Interviewer: The target is a DUF427 domain-containing protein, and the binder is a nanobody.

Target sequence: MSTSNVPNPARSVKTPGPDHPITIERNPSRVVVTVAGRIVADTRDALMLREAHYPPVFYIPRKDVDMALLERTDHSTYCPYKGDAAYFSIPSGGERAVDAIWTYESPFPAVEPIRDHLAFYADRVDSIEQHQ

Starting nanobody: QVQLQESGGGSVQAGGSLKLSCAASGRTFSSYYIGWFRQAPGQDREFVATIASNGTRFYADSVKGRFTISRDNAKNTGYLQMNSLKPEDTAVYYCAAYRYDPPQSRVTNDYWGQGTQVTVSS

Modelled complex:
């Protein structure tokens, strides 16, 4: 019998810093995500997360995502800077859109602002468009 | 064997334009992100622009509207068109080809060019 409340101290937790900076800023432009001819997300309240020298990622408030189009999956991953990621598929997008969306339900403190936000793999949706 | 070679750097007056090229050899990078990064003296390397394998483009706020990233997968080459250049754009510009899994903060198969100098004088 295993116990789920035992701490796992071997799991790396890292804090952003000069070697791995993370910034999160409001993006006032309209961001629209489309799959299979449908708008899955439409927001003017996106956050832009920039991490190290990596490409930026839009984090879209859950309130601006059409959650009825999504299916939570049992896939999960771990980021030592951000925490555990949970995933959604977009069934109308078929096999390409499996696990196309991630979210951190309990983000680490350094990235707390992305709580209740969803992010999309750009190559698993039809488009992510930014409009003025 | 795998190489990224930047070209097109140089000196230009403020308001001018330059087009950088990133020629890749030793493998096909059509499934990779192609990105441009820059580093000014005494500063950390910063993101400029990237283009995903499907053509989706991302830009740093400081260059948006002035720079355009593109790629030609048939030529295994990425491009950065830089218009309305400012003295603040002075830096060594690096091309990169990489795979990136954002939810895990993980980059794999990370390839970098040697860099090309861009100098913008007032």
């Amino acid at each position: 019998m295993s116990t789920s409340n035992v701490p796992n101290p071997a799991r790396s937790v890292k804090t952003p810093g000069p070697d791995h900076p993370i910034t999160i800023e409001r993006n006032p432009s309209r961001v629209v995500v489309t799959v299979a001819g449908r708008i899955v997300a439409d927001t003017r309240d996106a956050l832009m997360l920039r991490e190290a020298h990596y490409p930026p990622v839009f984090y879209i408030p859950r309130k601006d995502v059409d959650m009825a189009l999504l299916e939570r999956t049992d896939h999960s991953t771990y980021c030592p800077y951000k925490g555990d990621a949970a995933y959604f598929s977009i069934p109308s997008g078929g096999e390409r859109a499996v696990d196309a969306i991630w979210t951190y339900e309990s983000p680490f403190p350094a990235v707390e602002p992305i709580r209740d936000h969803l992010a999309f793999y750009a190559d698993r949706v039809d488009s992510i468009e930014q409009h003025q | 064997q795998v190489q990224l070679q930047e070209s097109g750097g140089g000196s230009v007056q403020a308001g001018g334009s330059l087009k950088l090229s990133c020629a890749a050899s030793g493998r096909t990078f059509s499934s990779y992100y192609i990105g441009w990064f820059r580093q000014a003296p005494g500063q950390d390397r910063e993101f400029v622009a990237t283009i995903a394998s499907n053509g989706t483009r991302f830009y740093a706020d400081s260059v948006k509207g002035r720079f355009t990233i593109s790629r030609d997968n048939a030529k295994n080459t990425g491009y950065l068109q830089m218009n309305s250049l400012k003295p603040e754009d002075t830096a060594v510009y690096y091309c990169a080809a990489y795979r990136y899994d954002p939810p895990q903060s993980r980059v794999t198969n990370d390839y970098w060019g040697q860099g090309t100098q861009v100098t913008v004088s007032s």

Where do they meet?

Designer: On target strands and loops that include His53 to Val57, Lys82, Trp102 and Tyr121 to Val125. Numbering runs sequentially along each chain, without an antibody scheme. Every structure and binding outcome here is computed, not measured.

Interviewer: Each design swaps nanobody residues in the reference, the best design so far. What does Thr56 to Asn do in CDR2?

Designer: It is predicted to be advantageous and becomes the reference. Threonine rests against target Ala122, whereas asparagine hydrogen-bonds to the target backbone at Ala122 and Ile128 and touches Ser127. Its amide probably suits these exposed backbone groups.

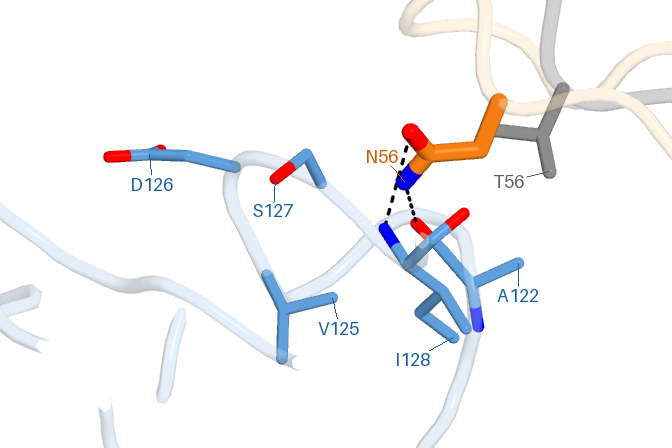
Thr56 to Asn near target Ala122, Ser127 and Ile128, with the old side chain gray, the new one orange and target residues blue. The close-ups each come from a single predicted structure, whose polar contacts are dashed; the description keeps to bonds found in a majority of the models.

Interviewer: And Pro103 to Val, in CDR3?

Designer: That is a far poorer predicted binder. Proline nestles against target Tyr87, Trp102 and Tyr121, and its backbone bonds to target Tyr104. The variant has no reliable placement, so poor fit of the branched side chain is only a guess.

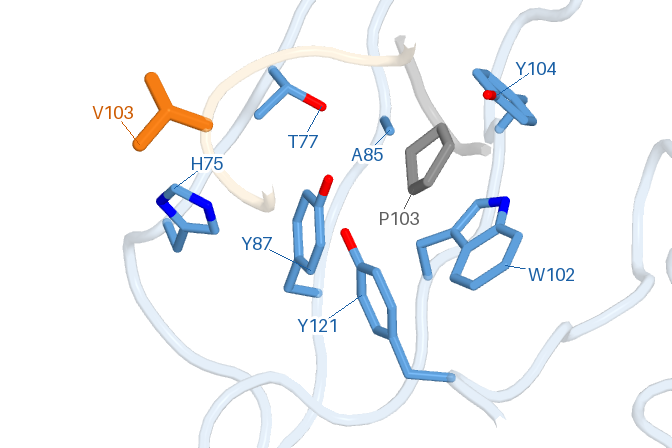
Pro103 to Val, overlaid on the earlier pose, near target Tyr87, Trp102, Tyr104 and Tyr121.

Interviewer: What about its neighbor, Pro102 to Ile?

Designer: The swap is predicted to be highly damaging. Isoleucine keeps proline's contacts with target Val57 and Trp102, but loses target Tyr121 and the backbone hydrogen bond to target Lys82. Nanobody Tyr100 and Asp101 also lose hydrogen bonds, suggesting a disturbed loop.

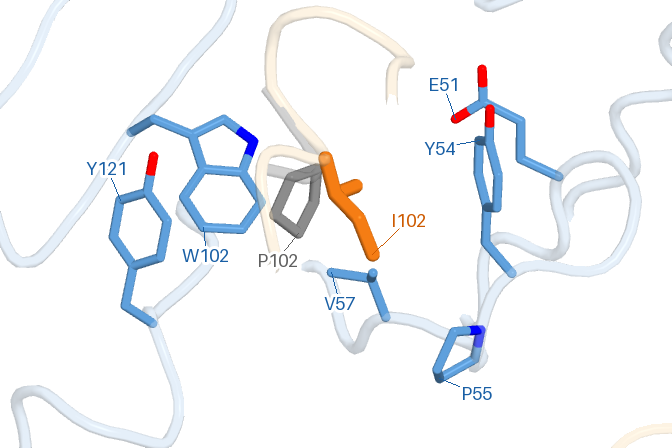
Pro102 to Ile near target Val57, Trp102 and Tyr121.

Interviewer: And Pro102 to Ala?

Designer: It is predicted to be damaging, though less so. Alanine preserves the bond to target Lys82 and contact with target Trp102, but is apparently too small to reach Val57 and Tyr121.

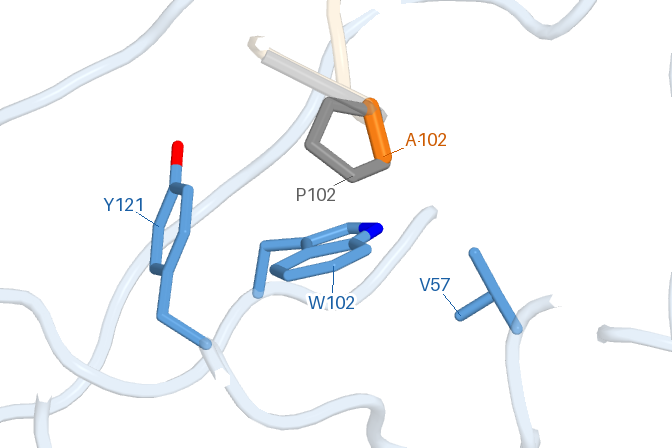
Pro102 to Ala beside target Val57, Trp102 and Tyr121.

Interviewer: How does Ser105 to Trp fare, further along CDR3?

Designer: It gives a poorer predicted binder. Tryptophan bonds to target His20 and spreads across Tyr54, Tyr81 and their neighbors, but gives up serine's hydrogen bonds to target Glu51 and Lys82. A small hydroxyl seems to serve that charged pair better.

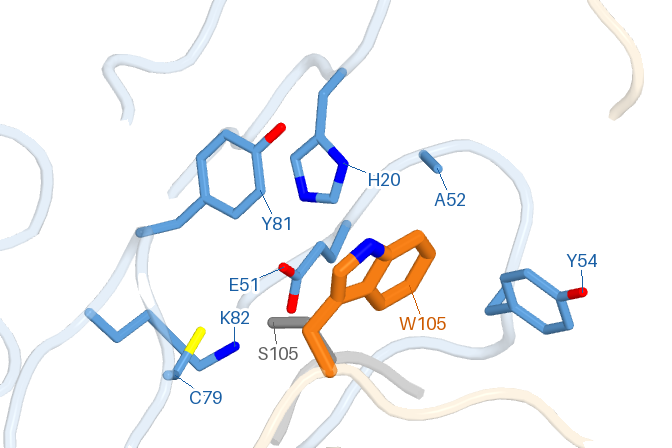
Ser105 to Trp among target His20, Glu51, Tyr54, Tyr81 and Lys82.

Interviewer: Suppose Pro102 to Tyr comes with Ser105 to Gln.

Designer: The pair is predicted to be damaging. Tyrosine finds no stable contact, and glutamine only grazes target Tyr54. The bonds to target Glu51 and Lys82 disappear, but either swap could account for the decline.

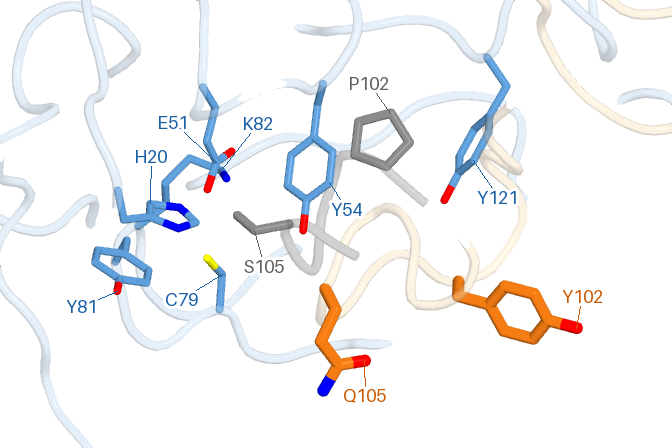
Pro102 to Tyr and Ser105 to Gln near target Glu51, Tyr54, Lys82 and Tyr121.

Interviewer: And Ser53 to Val in CDR2, with Ser105 to Gly?

Designer: That design is a much poorer predicted binder. Ser53 only brushes target Asp123, and valine makes no lasting contact. Glycine bonds through its backbone to target Tyr54 but has no hydroxyl for Glu51 and Lys82. That loss may matter, though neither swap is isolated.

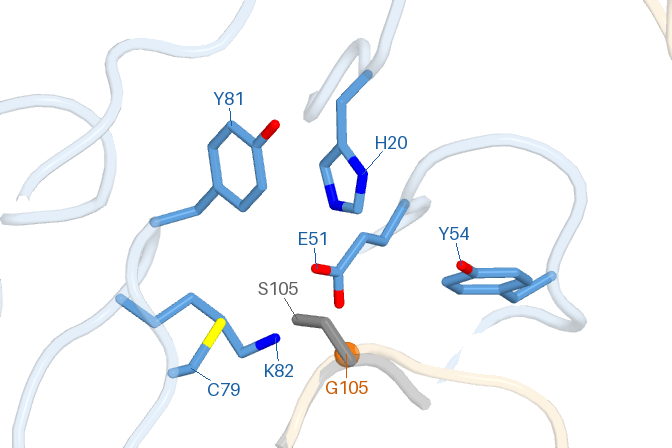
Ser105 to Gly near target Glu51, Tyr54 and Lys82.

Interviewer: What happens with Tyr33 to Leu, in CDR1?

Designer: It is predicted to be damaging. Tyrosine lightly touches target Ala122 and Asp123, while leucine has no consistent partner. Nanobody Tyr100 and Pro102 each lose an interaction, so the ring may help support CDR3.

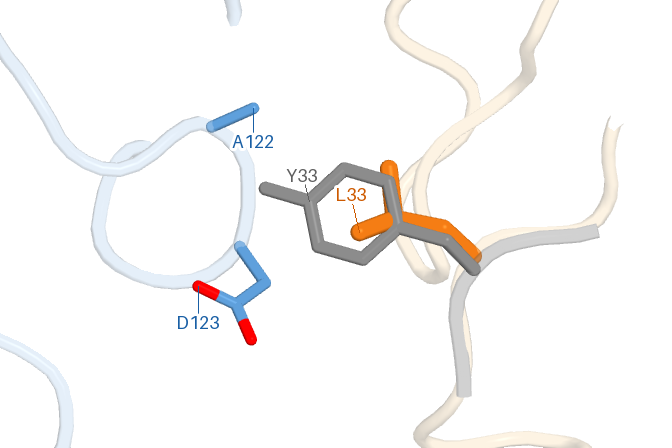
Tyr33 to Leu near target Ala122 and Asp123.

Interviewer: And Thr50 to Glu, in CDR2?

Designer: The result is a far poorer predicted binder. Both residues lie against target Pro55, so that contact doesn't explain it. Burying a charge beside a nonpolar ring is a plausible cost.

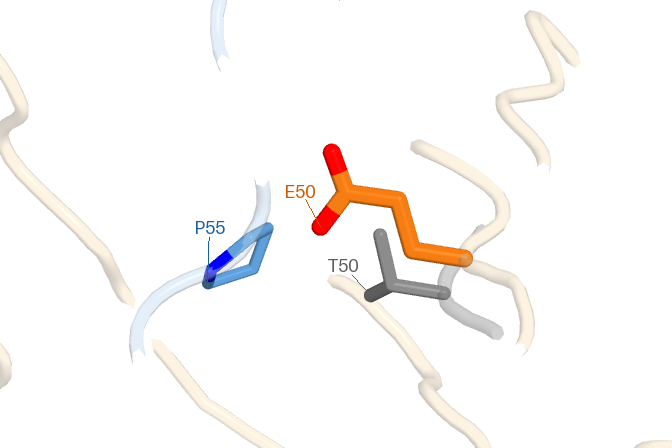
Thr50 to Glu beside target Pro55.

Interviewer: What about Tyr100 to Trp together with Pro103 to Ala?

Designer: This is predicted to be highly advantageous and becomes the reference. Tryptophan loses tyrosine's hydrogen bond to the backbone of target Pro55, but still covers Tyr54 and Pro55 and now reaches Val57. Alanine lets go of target Tyr87 and Tyr121, keeping Trp102 and the backbone bond to Tyr104. Broader nonpolar coverage may help, but neither swap can be credited alone. Evidently proline is not essential at 103.

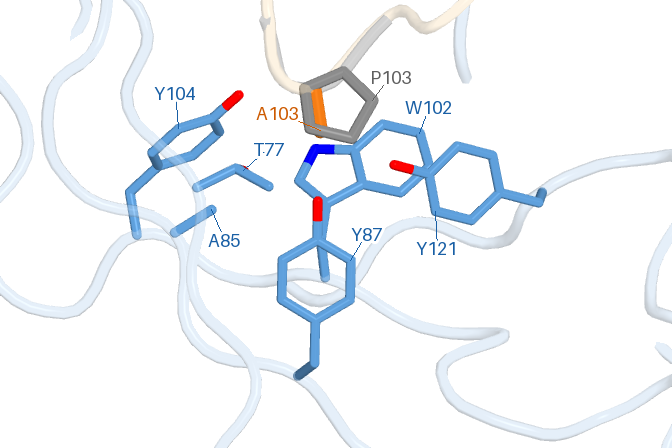
Pro103 to Ala near target Tyr87, Trp102, Tyr104 and Tyr121.

Interviewer: With those carried forward, how does Phe58 to Trp do in CDR2?

Designer: It is predicted to be severely damaging. Phenylalanine contacts target Ala122 and Ile128, and tryptophan retains only Ala122. The larger ring may fit badly here.

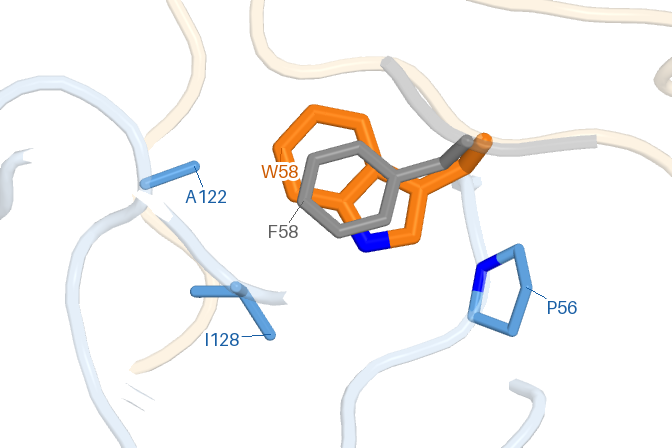
Phe58 to Trp near target Pro56, Ala122 and Ile128.

Interviewer: And Phe58 to Ile?

Designer: That is a better predicted binder, and the new reference. Isoleucine leaves target Ala122 and Ile128 for Pro55 and Pro56, while nanobody Phe47 gains contact with target Tyr54. An aliphatic side chain of this size seems to complement the proline rings.

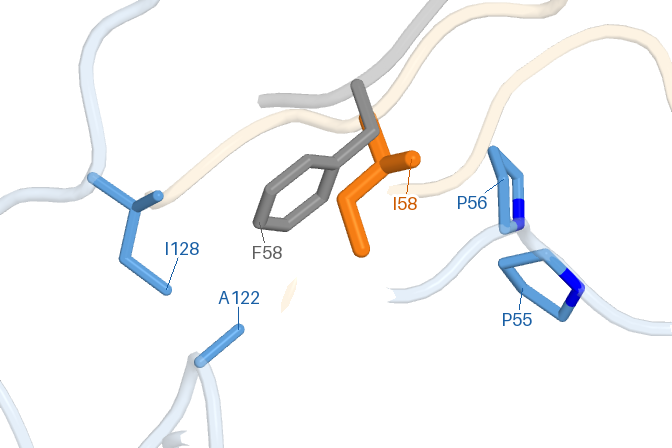
Phe58 to Ile among target Pro55, Pro56, Ala122 and Ile128.

Interviewer: Back in CDR3, what does Asp101 to Tyr do?

Designer: It is predicted to be tolerated, with no clear gain, so the reference stays. Aspartate's hydrogen bond to target Tyr121 gives way to a glancing contact. Nanobody Ala103 now meets Tyr121, which may compensate.

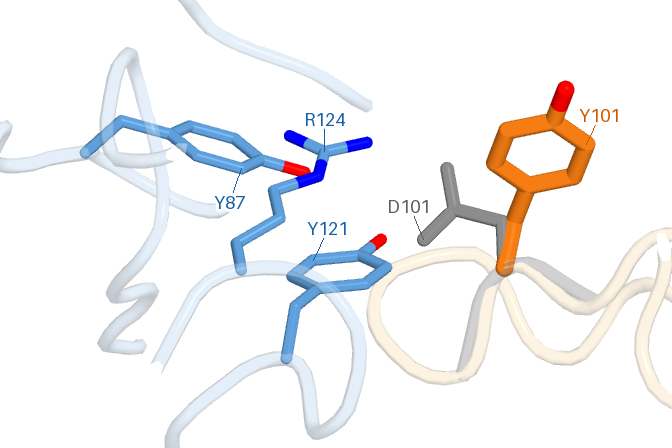
Asp101 to Tyr near target Tyr87, Tyr121 and Arg124.

Interviewer: And Ile58 to Val?

Designer: Valine makes a poorer predicted binder. It holds target Pro56 but loses Pro55, suggesting that isoleucine's extra carbon is needed to span both.

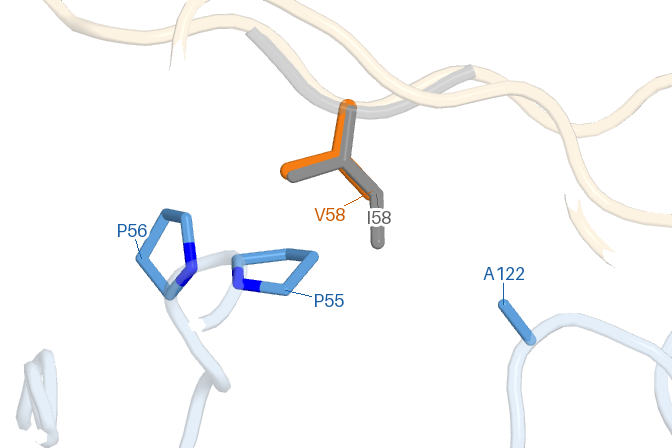
Ile58 to Val beside target Pro55 and Pro56.

Interviewer: How about Gln104 to Glu with Val107 to Ile, both in CDR3?

Designer: The pair is predicted to be tolerated, leaving the reference unchanged. Position 104 still touches target Thr77, and 107 still touches target Tyr54, although nanobody Trp100 loses that tyrosine. Similar shapes appear to do similar jobs.

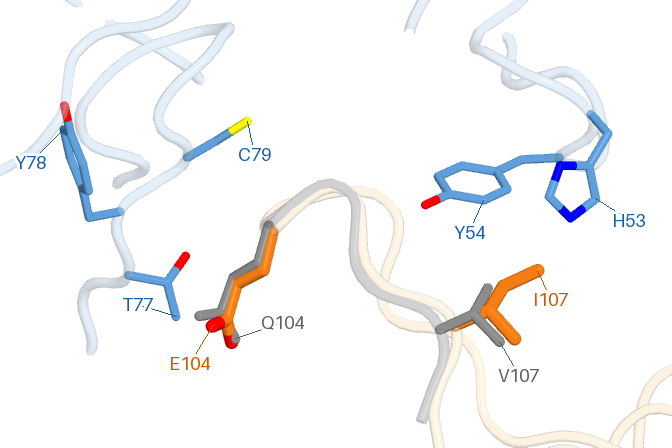
Gln104 to Glu and Val107 to Ile near target Thr77 and Tyr54.

Interviewer: What about Pro102 to Val?

Designer: It is predicted to be very damaging. Valine retains target Val57, Trp102 and Tyr121, yet loses the backbone bond to Lys82, and contacts elsewhere fall away. With every replacement here faring worse, proline probably contributes loop shape as well as nonpolar surface.

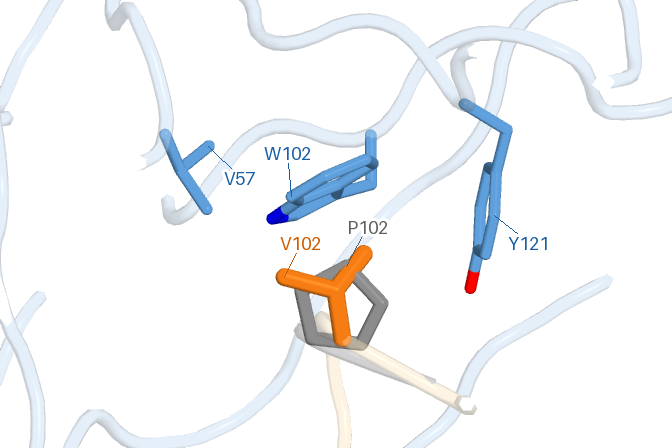
Pro102 to Val against target Val57, Trp102 and Tyr121.

Interviewer: And Asn54 to Ser, in CDR2?

Designer: That is predicted to be tolerated, without displacing the reference. Serine keeps the hydrogen bond to target Ala122's backbone and contact with Asp123, but drops the bond to Val125. Nanobody Asn56 gains a bond to target Ile128's backbone, perhaps offsetting this.

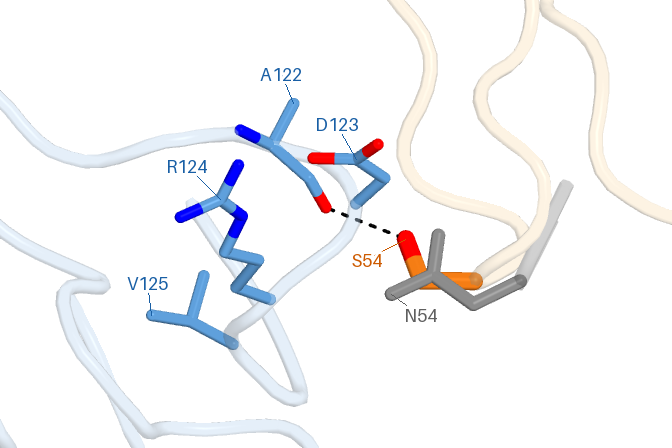
Asn54 to Ser beside target Ala122, Asp123 and Val125.

Interviewer: What comes of Ala52 to Ile with Asn54 to Asp, in the same loop?

Designer: A far poorer predicted binder, in a shifted pose. Position 52 moves from target Asp123 to Pro55, and position 54 loses its backbone partners, target Ala122 and Val125. Aspartate cannot donate hydrogen bonds as asparagine does and may repel target Asp123, but isoleucine's bulk could also be responsible.

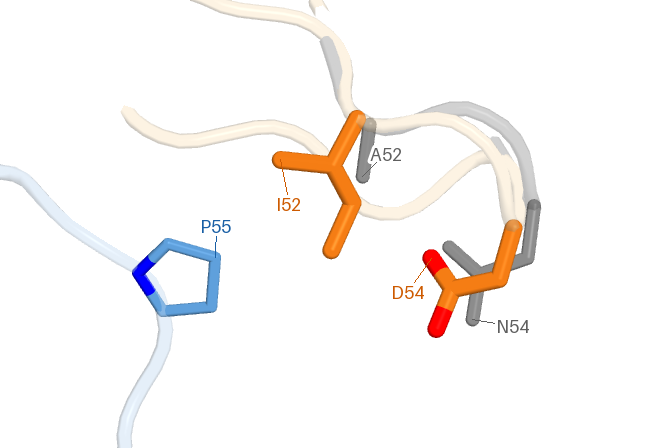
Ala52 to Ile and Asn54 to Asp near target Pro55, with the old binder overlaid on the new pose.

Interviewer: Which design is best overall?

Designer: The one combining Thr56 to Asn, Phe58 to Ile, Tyr100 to Trp and Pro103 to Ala. It is a far better predicted binder than the start, with a confidently modelled interface.

Final nanobody: QVQLQESGGGSVQAGGSLKLSCAASGRTFSSYYIGWFRQAPGQDREFVATIASNGNRIYADSVKGRFTISRDNAKNTGYLQMNSLKPEDTAVYYCAAYRWDPAQSRVTNDYWGQGTQVTVSS

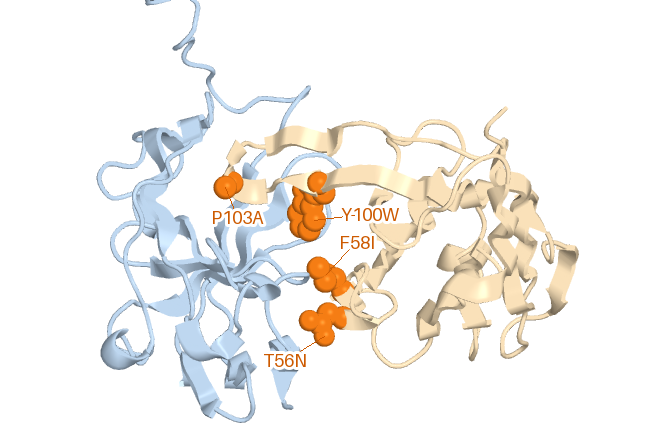
The final complex, with the target pale blue, the nanobody pale orange and side chains that differ from the start as orange spheres.

Interviewer: So what does this target want from a binder?

Designer: The predictions favor well-fitted nonpolar cover over target Tyr54 to Val57, supplied by nanobody Phe47, Thr50, Ile58 and Trp100. In CDR3, they favor Pro102 against target Trp102, Ala103 as paired with Trp100, and Ser105 bonding to target Glu51 and Lys82. Along the target backbone around Ala122, they favor neutral hydrogen-bond donors: asparagine at nanobody position 56, and asparagine or serine at 54. Nanobody Tyr33 is worth keeping, while 101, 104 and 107 allow some variation.

They disfavor replacing nanobody Pro102 or Ser105, valine at 103, glutamate at 50, tryptophan or valine at 58, and isoleucine at 52 combined with aspartate at 54.